# Mutations in a minibinder against a DUF7716 domain-containing protein

The target was a DUF7716 domain-containing protein.

Target sequence: MLNKDSKYSLPDIISHMKITDSRNDDFCLYGESDERLNANGDYYIADYPDVDDNDKEIYPEIVRNKKLHYLYSGEQFADVIDSVVEQKPSATLDDFVKALNFYSENDNFLDF

Starting binder sequence: MNLTREEIKRRVAIIVKKIRKAVEEGKEDEPIPFPISKKEIVERYPERIEKYGLPKELLRRLVR

All structures and outcomes reflect how a computational model saw the interface, and none was measured in a laboratory.

## Helix 1 and its neighbours

The first candidate changed binder Arg10 to Lys and Ile36 to Val, and predicted affinity rose. In helix 1, Lys10 preserved arginine's salt bridge to target Glu57, hydrogen bond to Tyr59 and packing against Tyr70, while also lying against Pro49 and Glu57. In helix 2, Val36 met target Asp55, where isoleucine had made no lasting contact. Neither mutation could be credited alone, and the pair became the current lead.

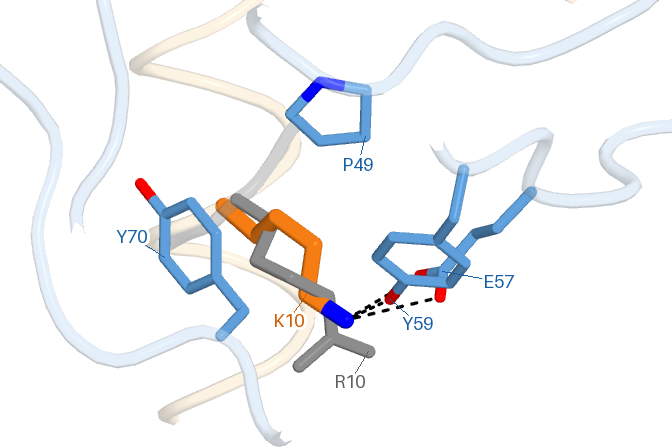
Arg10 to Lys near target Pro49, Glu57, Tyr59 and Tyr70, with the old side chain gray, the new one orange and target residues blue. Each close-up shows one of several predicted models, with close polar atoms joined by dashes; the discussion ignores those that don't recur across predictions.

Mutating Lys17 to Asp and Tyr52 to Arg left predicted affinity about level, and the lead stood. Position 17 gave up salt bridges to target Asp25, Asp26 and Glu75 and placed a negative charge near Asp26. In helix 3, Arg52 replaced tyrosine's glancing contacts with packing against target Glu75 and Gln76 and a salt bridge to Asp79, possibly compensating.

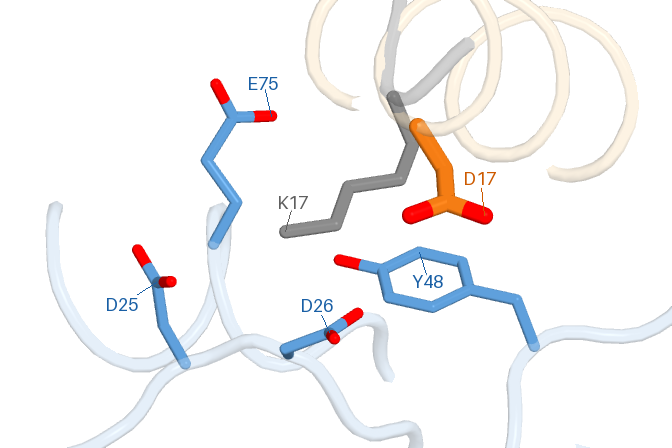
Lys17 to Asp beside target Asp25, Asp26, Tyr48 and Glu75.

Ile14 to Leu was predicted to weaken binding greatly. Isoleucine in helix 1 had rested against target Pro49 and Asp50, whereas the mutant could not be placed reliably. The two side chains are isomers, so shape probably mattered more than hydrophobicity alone.

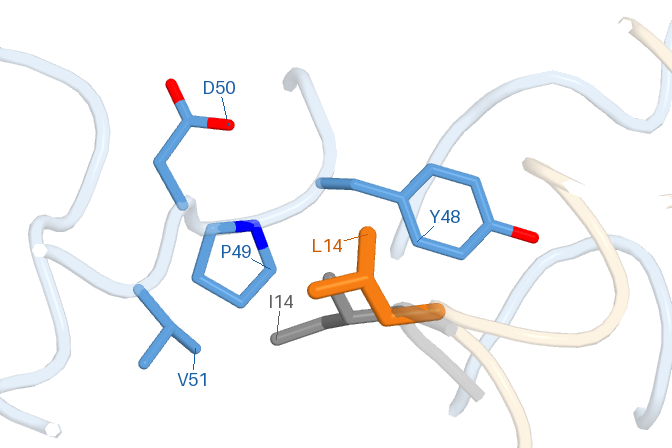
Ile14 to Leu near target Tyr48, Pro49, Asp50 and Val51.

## The surface around target Pro49 and Val51

With Lys38 to Gln in helix 2, predicted affinity rose sharply. Lysine had lacked a stable partner, but glutamine packed against target Val51, and binder Pro35 and Ser37 gained contacts with target Asp52 and Asp55, respectively. A neutral amide may sit more easily than a charge beside valine. This candidate became the current lead.

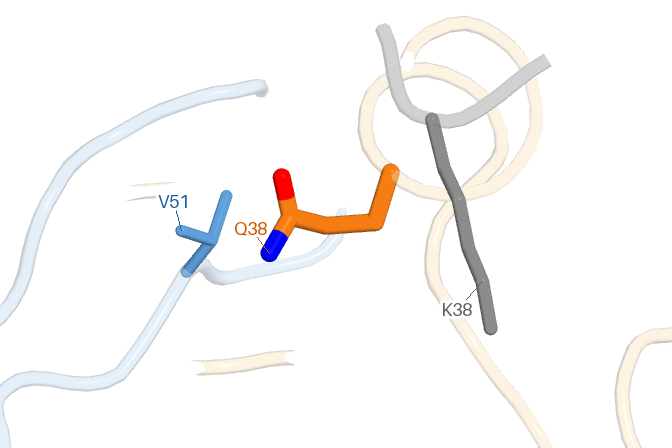
Lys38 to Gln beside target Val51.

Combining Ile14 to Leu with Lys51 to Arg made predicted affinity fall steeply. Leu14 touched target Tyr48 as well as Pro49, but binder Lys18 and Lys21 lost their salt bridges to target Asp50 and Asp26. Arg51 retained lysine's hydrogen bond to the target Asp107 backbone. Given its earlier result, leucine was the likelier cause.

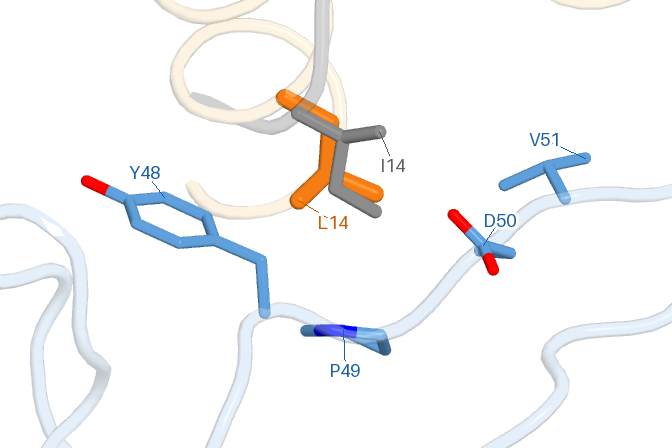
Ile14 to Leu with target Tyr48, Pro49, Asp50 and Val51.

## The patch around target Asp107

Arg5 to Glu, in helix 1, was predicted to weaken binding severely. Arginine had formed a salt bridge with target Asp107 and a hydrogen bond to the Ser104 backbone. No dependable arrangement emerged for the mutant, plausibly because glutamate could replace neither interaction and would repel Asp107.

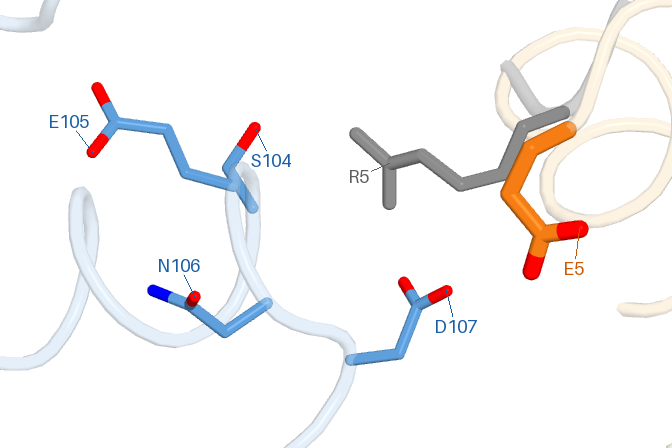
Arg5 to Glu, overlaid on the earlier pose, with target Ser104, Glu105, Asn106 and Asp107.

Changing Lys51 to Glu in helix 3 was predicted to strengthen binding. The hydrogen bond to the target Asp107 backbone disappeared, and glutamate found no persistent partner on the target, so the contacts did not explain the gain. The mutation joined the current lead.

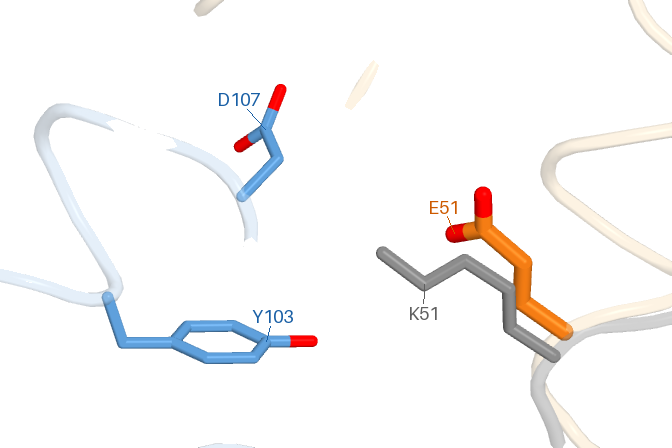
Lys51 to Glu near target Tyr103 and Asp107.

## The target segment from Asp52 to Tyr59

After Pro35 to Gly, in the loop before helix 2, predicted affinity fell sharply. Proline had packed against target Asp52, while glycine only grazed Asp52, Asp53 and Asp55. Binder Arg11 also lost its salt bridge to target Asp55, although binder Ser37 gained a backbone hydrogen bond there. Proline's rigid ring may have held the loop in a useful shape.

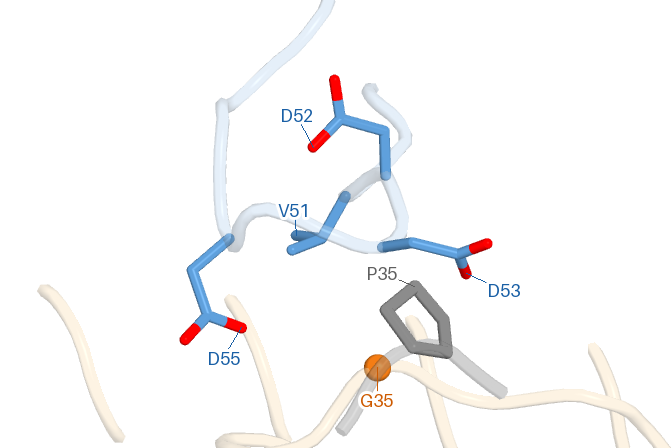
Pro35 to Gly beside target Val51, Asp52, Asp53 and Asp55.

Reverting Lys10 to Arg made little difference to predicted affinity, and Lys10 stayed. Arginine kept the salt bridge to target Glu57 and hydrogen bond to Tyr59, adding packing against both. Either long, basic side chain seemed adequate in this background.

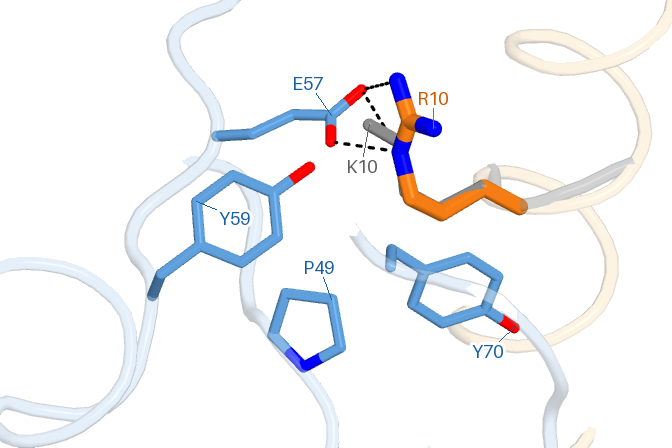
Lys10 to Arg among target Pro49, Glu57, Tyr59 and Tyr70.

## The amino end of helix 1

Arg5 to Met caused a large fall in predicted affinity. Arginine's salt bridge to target Asp107 and hydrogen bonds to the Ser104 and Glu105 backbone vanished without replacement. The binder shifted, and its Lys9 lost a hydrogen bond to target Ser104. A long side chain without charge or hydrogen bond donors appeared insufficient.

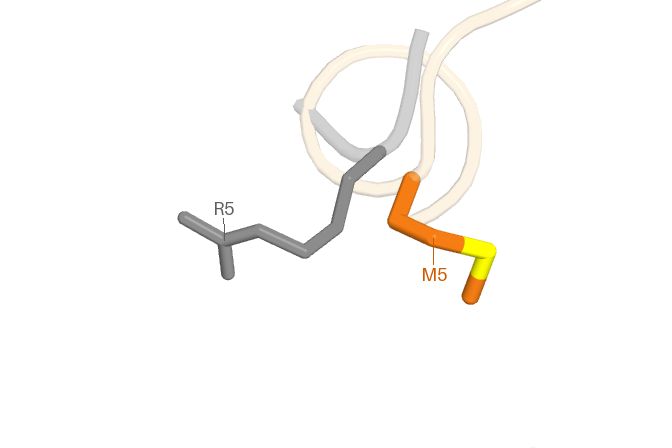
Arg5 to Met, with the old binder overlaid on the new pose.

Arg5 to Asn was predicted to weaken binding greatly as well. Asparagine kept none of arginine's contacts, and binder Lys9 no longer packed against target Asp107. The amide can donate hydrogen bonds, but it is neutral and was probably too short to reach.

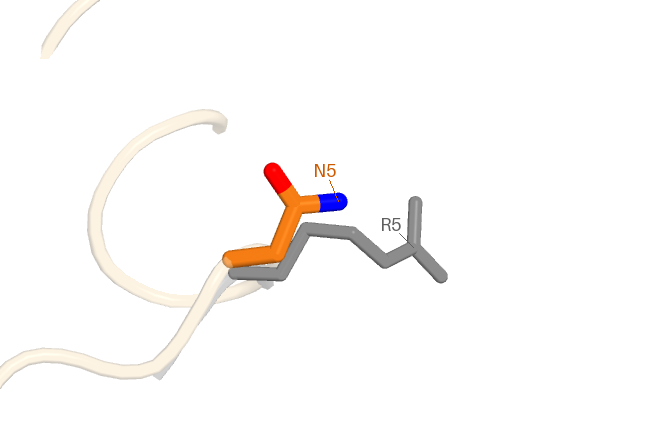
Arg5 to Asn, shown in the new pose with the old binder superimposed.

## The face around target Tyr48, Val51 and Glu75

When Lys17 to Gly was paired with Tyr52 to Glu, predicted affinity fell steeply. Glycine lost the salt bridge to target Asp25 and most of the contact with Tyr48. Glu52 kept a hydrogen bond to target Gln76 but set a like charge beside Glu75, against which tyrosine had packed. Either mutation could have been responsible.

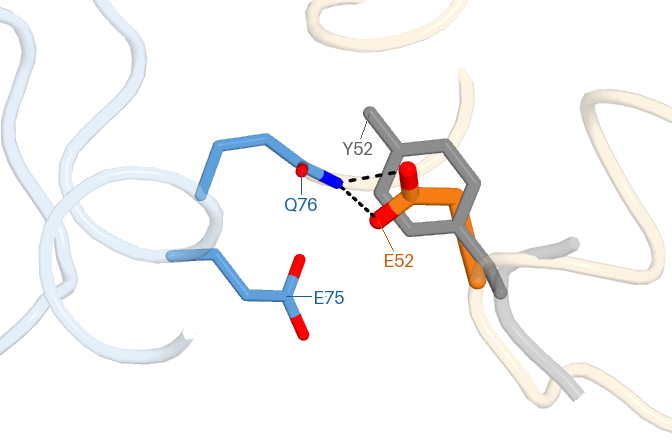
Tyr52 to Glu beside target Glu75 and Gln76.

Gln38 to Phe was predicted to weaken binding substantially. The ring still lay against target Val51, but binder Arg11 traded its salt bridge with target Asp55 for a backbone hydrogen bond, and binder Pro35 lost its packing against target Asp52. The extra bulk may have unsettled these neighbours.

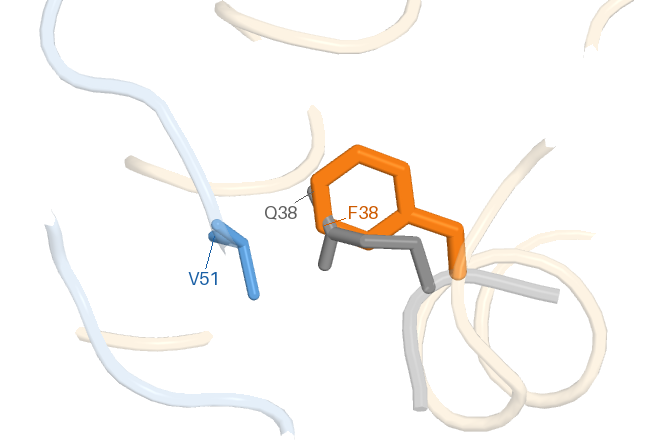
Gln38 to Phe next to target Val51.

With Lys17 to Phe, predicted affinity fell. Phenylalanine maintained packing against target Tyr48 and added Asp26, but forfeited the salt bridge to Asp25. A wholly nonpolar ring may have suited these acidic surroundings poorly.

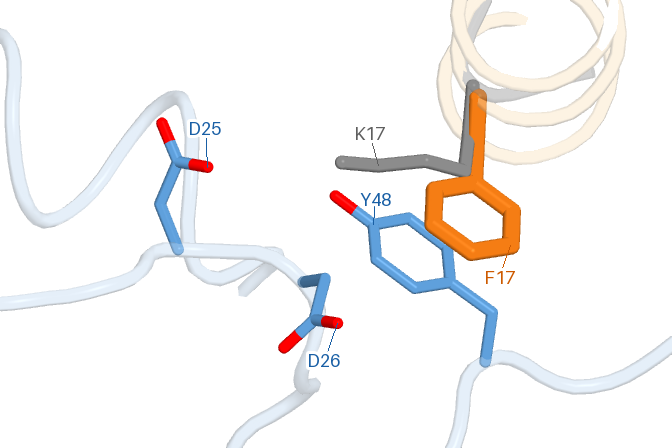
Lys17 to Phe near target Asp25, Asp26 and Tyr48.

Mutating Ile14 to Phe brought a steep fall in predicted affinity. Where isoleucine had sat against target Pro49, the mutant yielded no trustworthy model of the complex. Together with the leucine results, this suggested a close fit that favored isoleucine's shape.

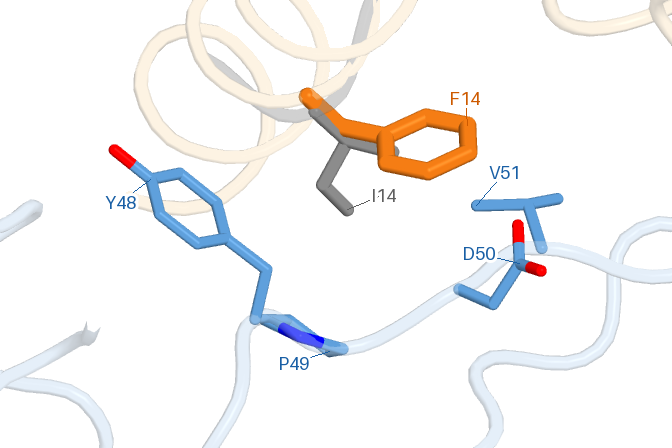
Ile14 to Phe, overlaid on the earlier pose, with target Tyr48, Pro49, Asp50 and Val51.

Lys17 to Tyr left predicted affinity essentially unchanged and was not retained. Like phenylalanine, tyrosine lay against target Asp26 and Tyr48 without the salt bridge to Asp25. Its hydroxyl may have made the ring more acceptable at this polar site, though the contacts did not account for the difference.

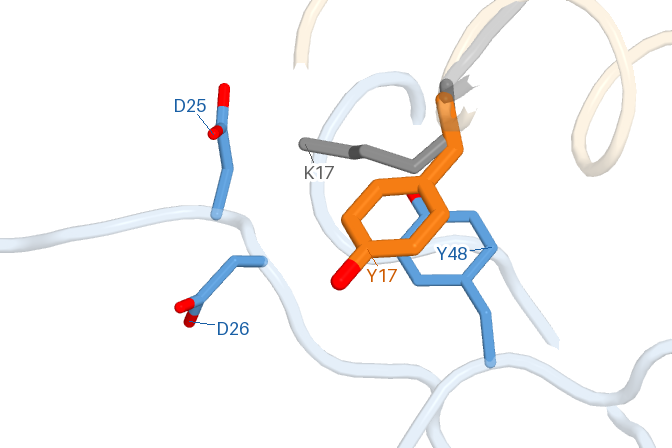
Lys17 to Tyr near target Asp25, Asp26 and Tyr48.

For Tyr52 to Arg alone, predicted affinity held roughly steady, and the lead kept tyrosine. Arginine still packed against target Glu75 and exchanged the hydrogen bond to Gln76 for salt bridges to Glu75 and Asp79. The cost of stripping water from charged groups may have offset the new pairings.

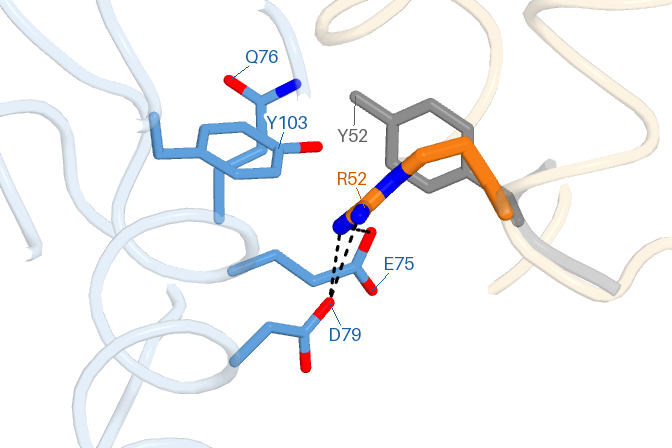
Tyr52 to Arg among target Glu75, Gln76, Asp79 and Tyr103.

Together, Lys17 to Glu and Lys18 to Ala were predicted to weaken binding greatly. Their respective salt bridges to target Asp25 and Asp50 were lost, and Glu17 sat near the like charges of target Asp26 and Glu75. An acid at position 17 had been tolerated alongside Arg52, so losing Lys18 may have mattered, but its effect was not isolated.

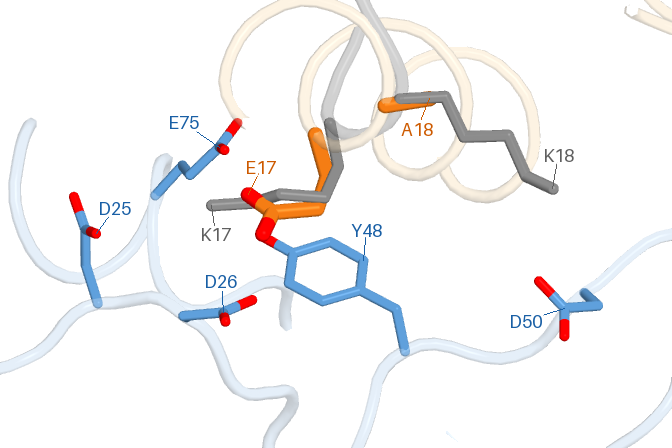
Lys17 to Glu and Lys18 to Ala with target Asp25, Asp26, Tyr48, Asp50 and Glu75.

## Helices 1 and 3 at target Asp107

The candidate carrying Lys9 to Gln and Arg48 to Lys showed a fall in predicted affinity. Gln9 replaced a salt bridge to target Asp107 with a hydrogen bond and switched its backbone partner from Ser104 to Tyr103. Lys48 preserved arginine's salt bridge to target Asp107, but binder Arg5 lost its own. Reduced charge pairing there was a plausible cause, with neither mutation tested separately.

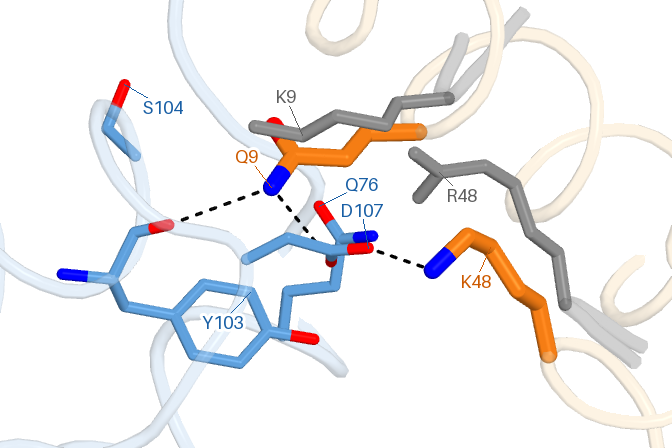
Lys9 to Gln and Arg48 to Lys with target Gln76, Tyr103, Ser104 and Asp107.

## The interface as a whole

The best design carried Arg10 to Lys, Ile36 to Val, Lys38 to Gln and Lys51 to Glu. Its interface was modelled with confidence, and its predicted affinity was far above that of the starting binder.

Final binder sequence: MNLTREEIKKRVAIIVKKIRKAVEEGKEDEPIPFPVSQKEIVERYPERIEEYGLPKELLRRLVR

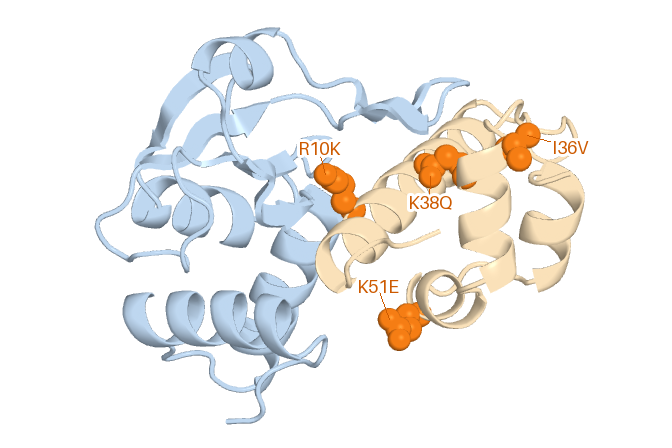
The final complex, with the target pale blue, the binder pale orange and side chains differing from the start as orange spheres.

The predictions favored a basic helix 1 laid along this acidic target. Binder Arg5 and Lys9, joined by Arg48 from helix 3, paired with target Asp107. Lys or Arg at binder position 10 met target Glu57, while binder Arg11, Lys18, Arg20 and Lys21 paired with target Asp55, Asp50, Glu75 and Asp26, respectively, although those four were never mutated alone. For packing, the predictions favored binder Ile14 on target Pro49, a rigid Pro35 on target Asp52 and a neutral Gln38 on target Val51.

Binder position 17 accepted Lys or Tyr, position 52 accepted Tyr or Arg, and position 51 did better with Glu than Lys, so more positive charge was not always preferred. The predictions argued against Glu, Met or Asn at position 5, Leu or Phe at 14, Gly at 35, and Phe at 17 or 38.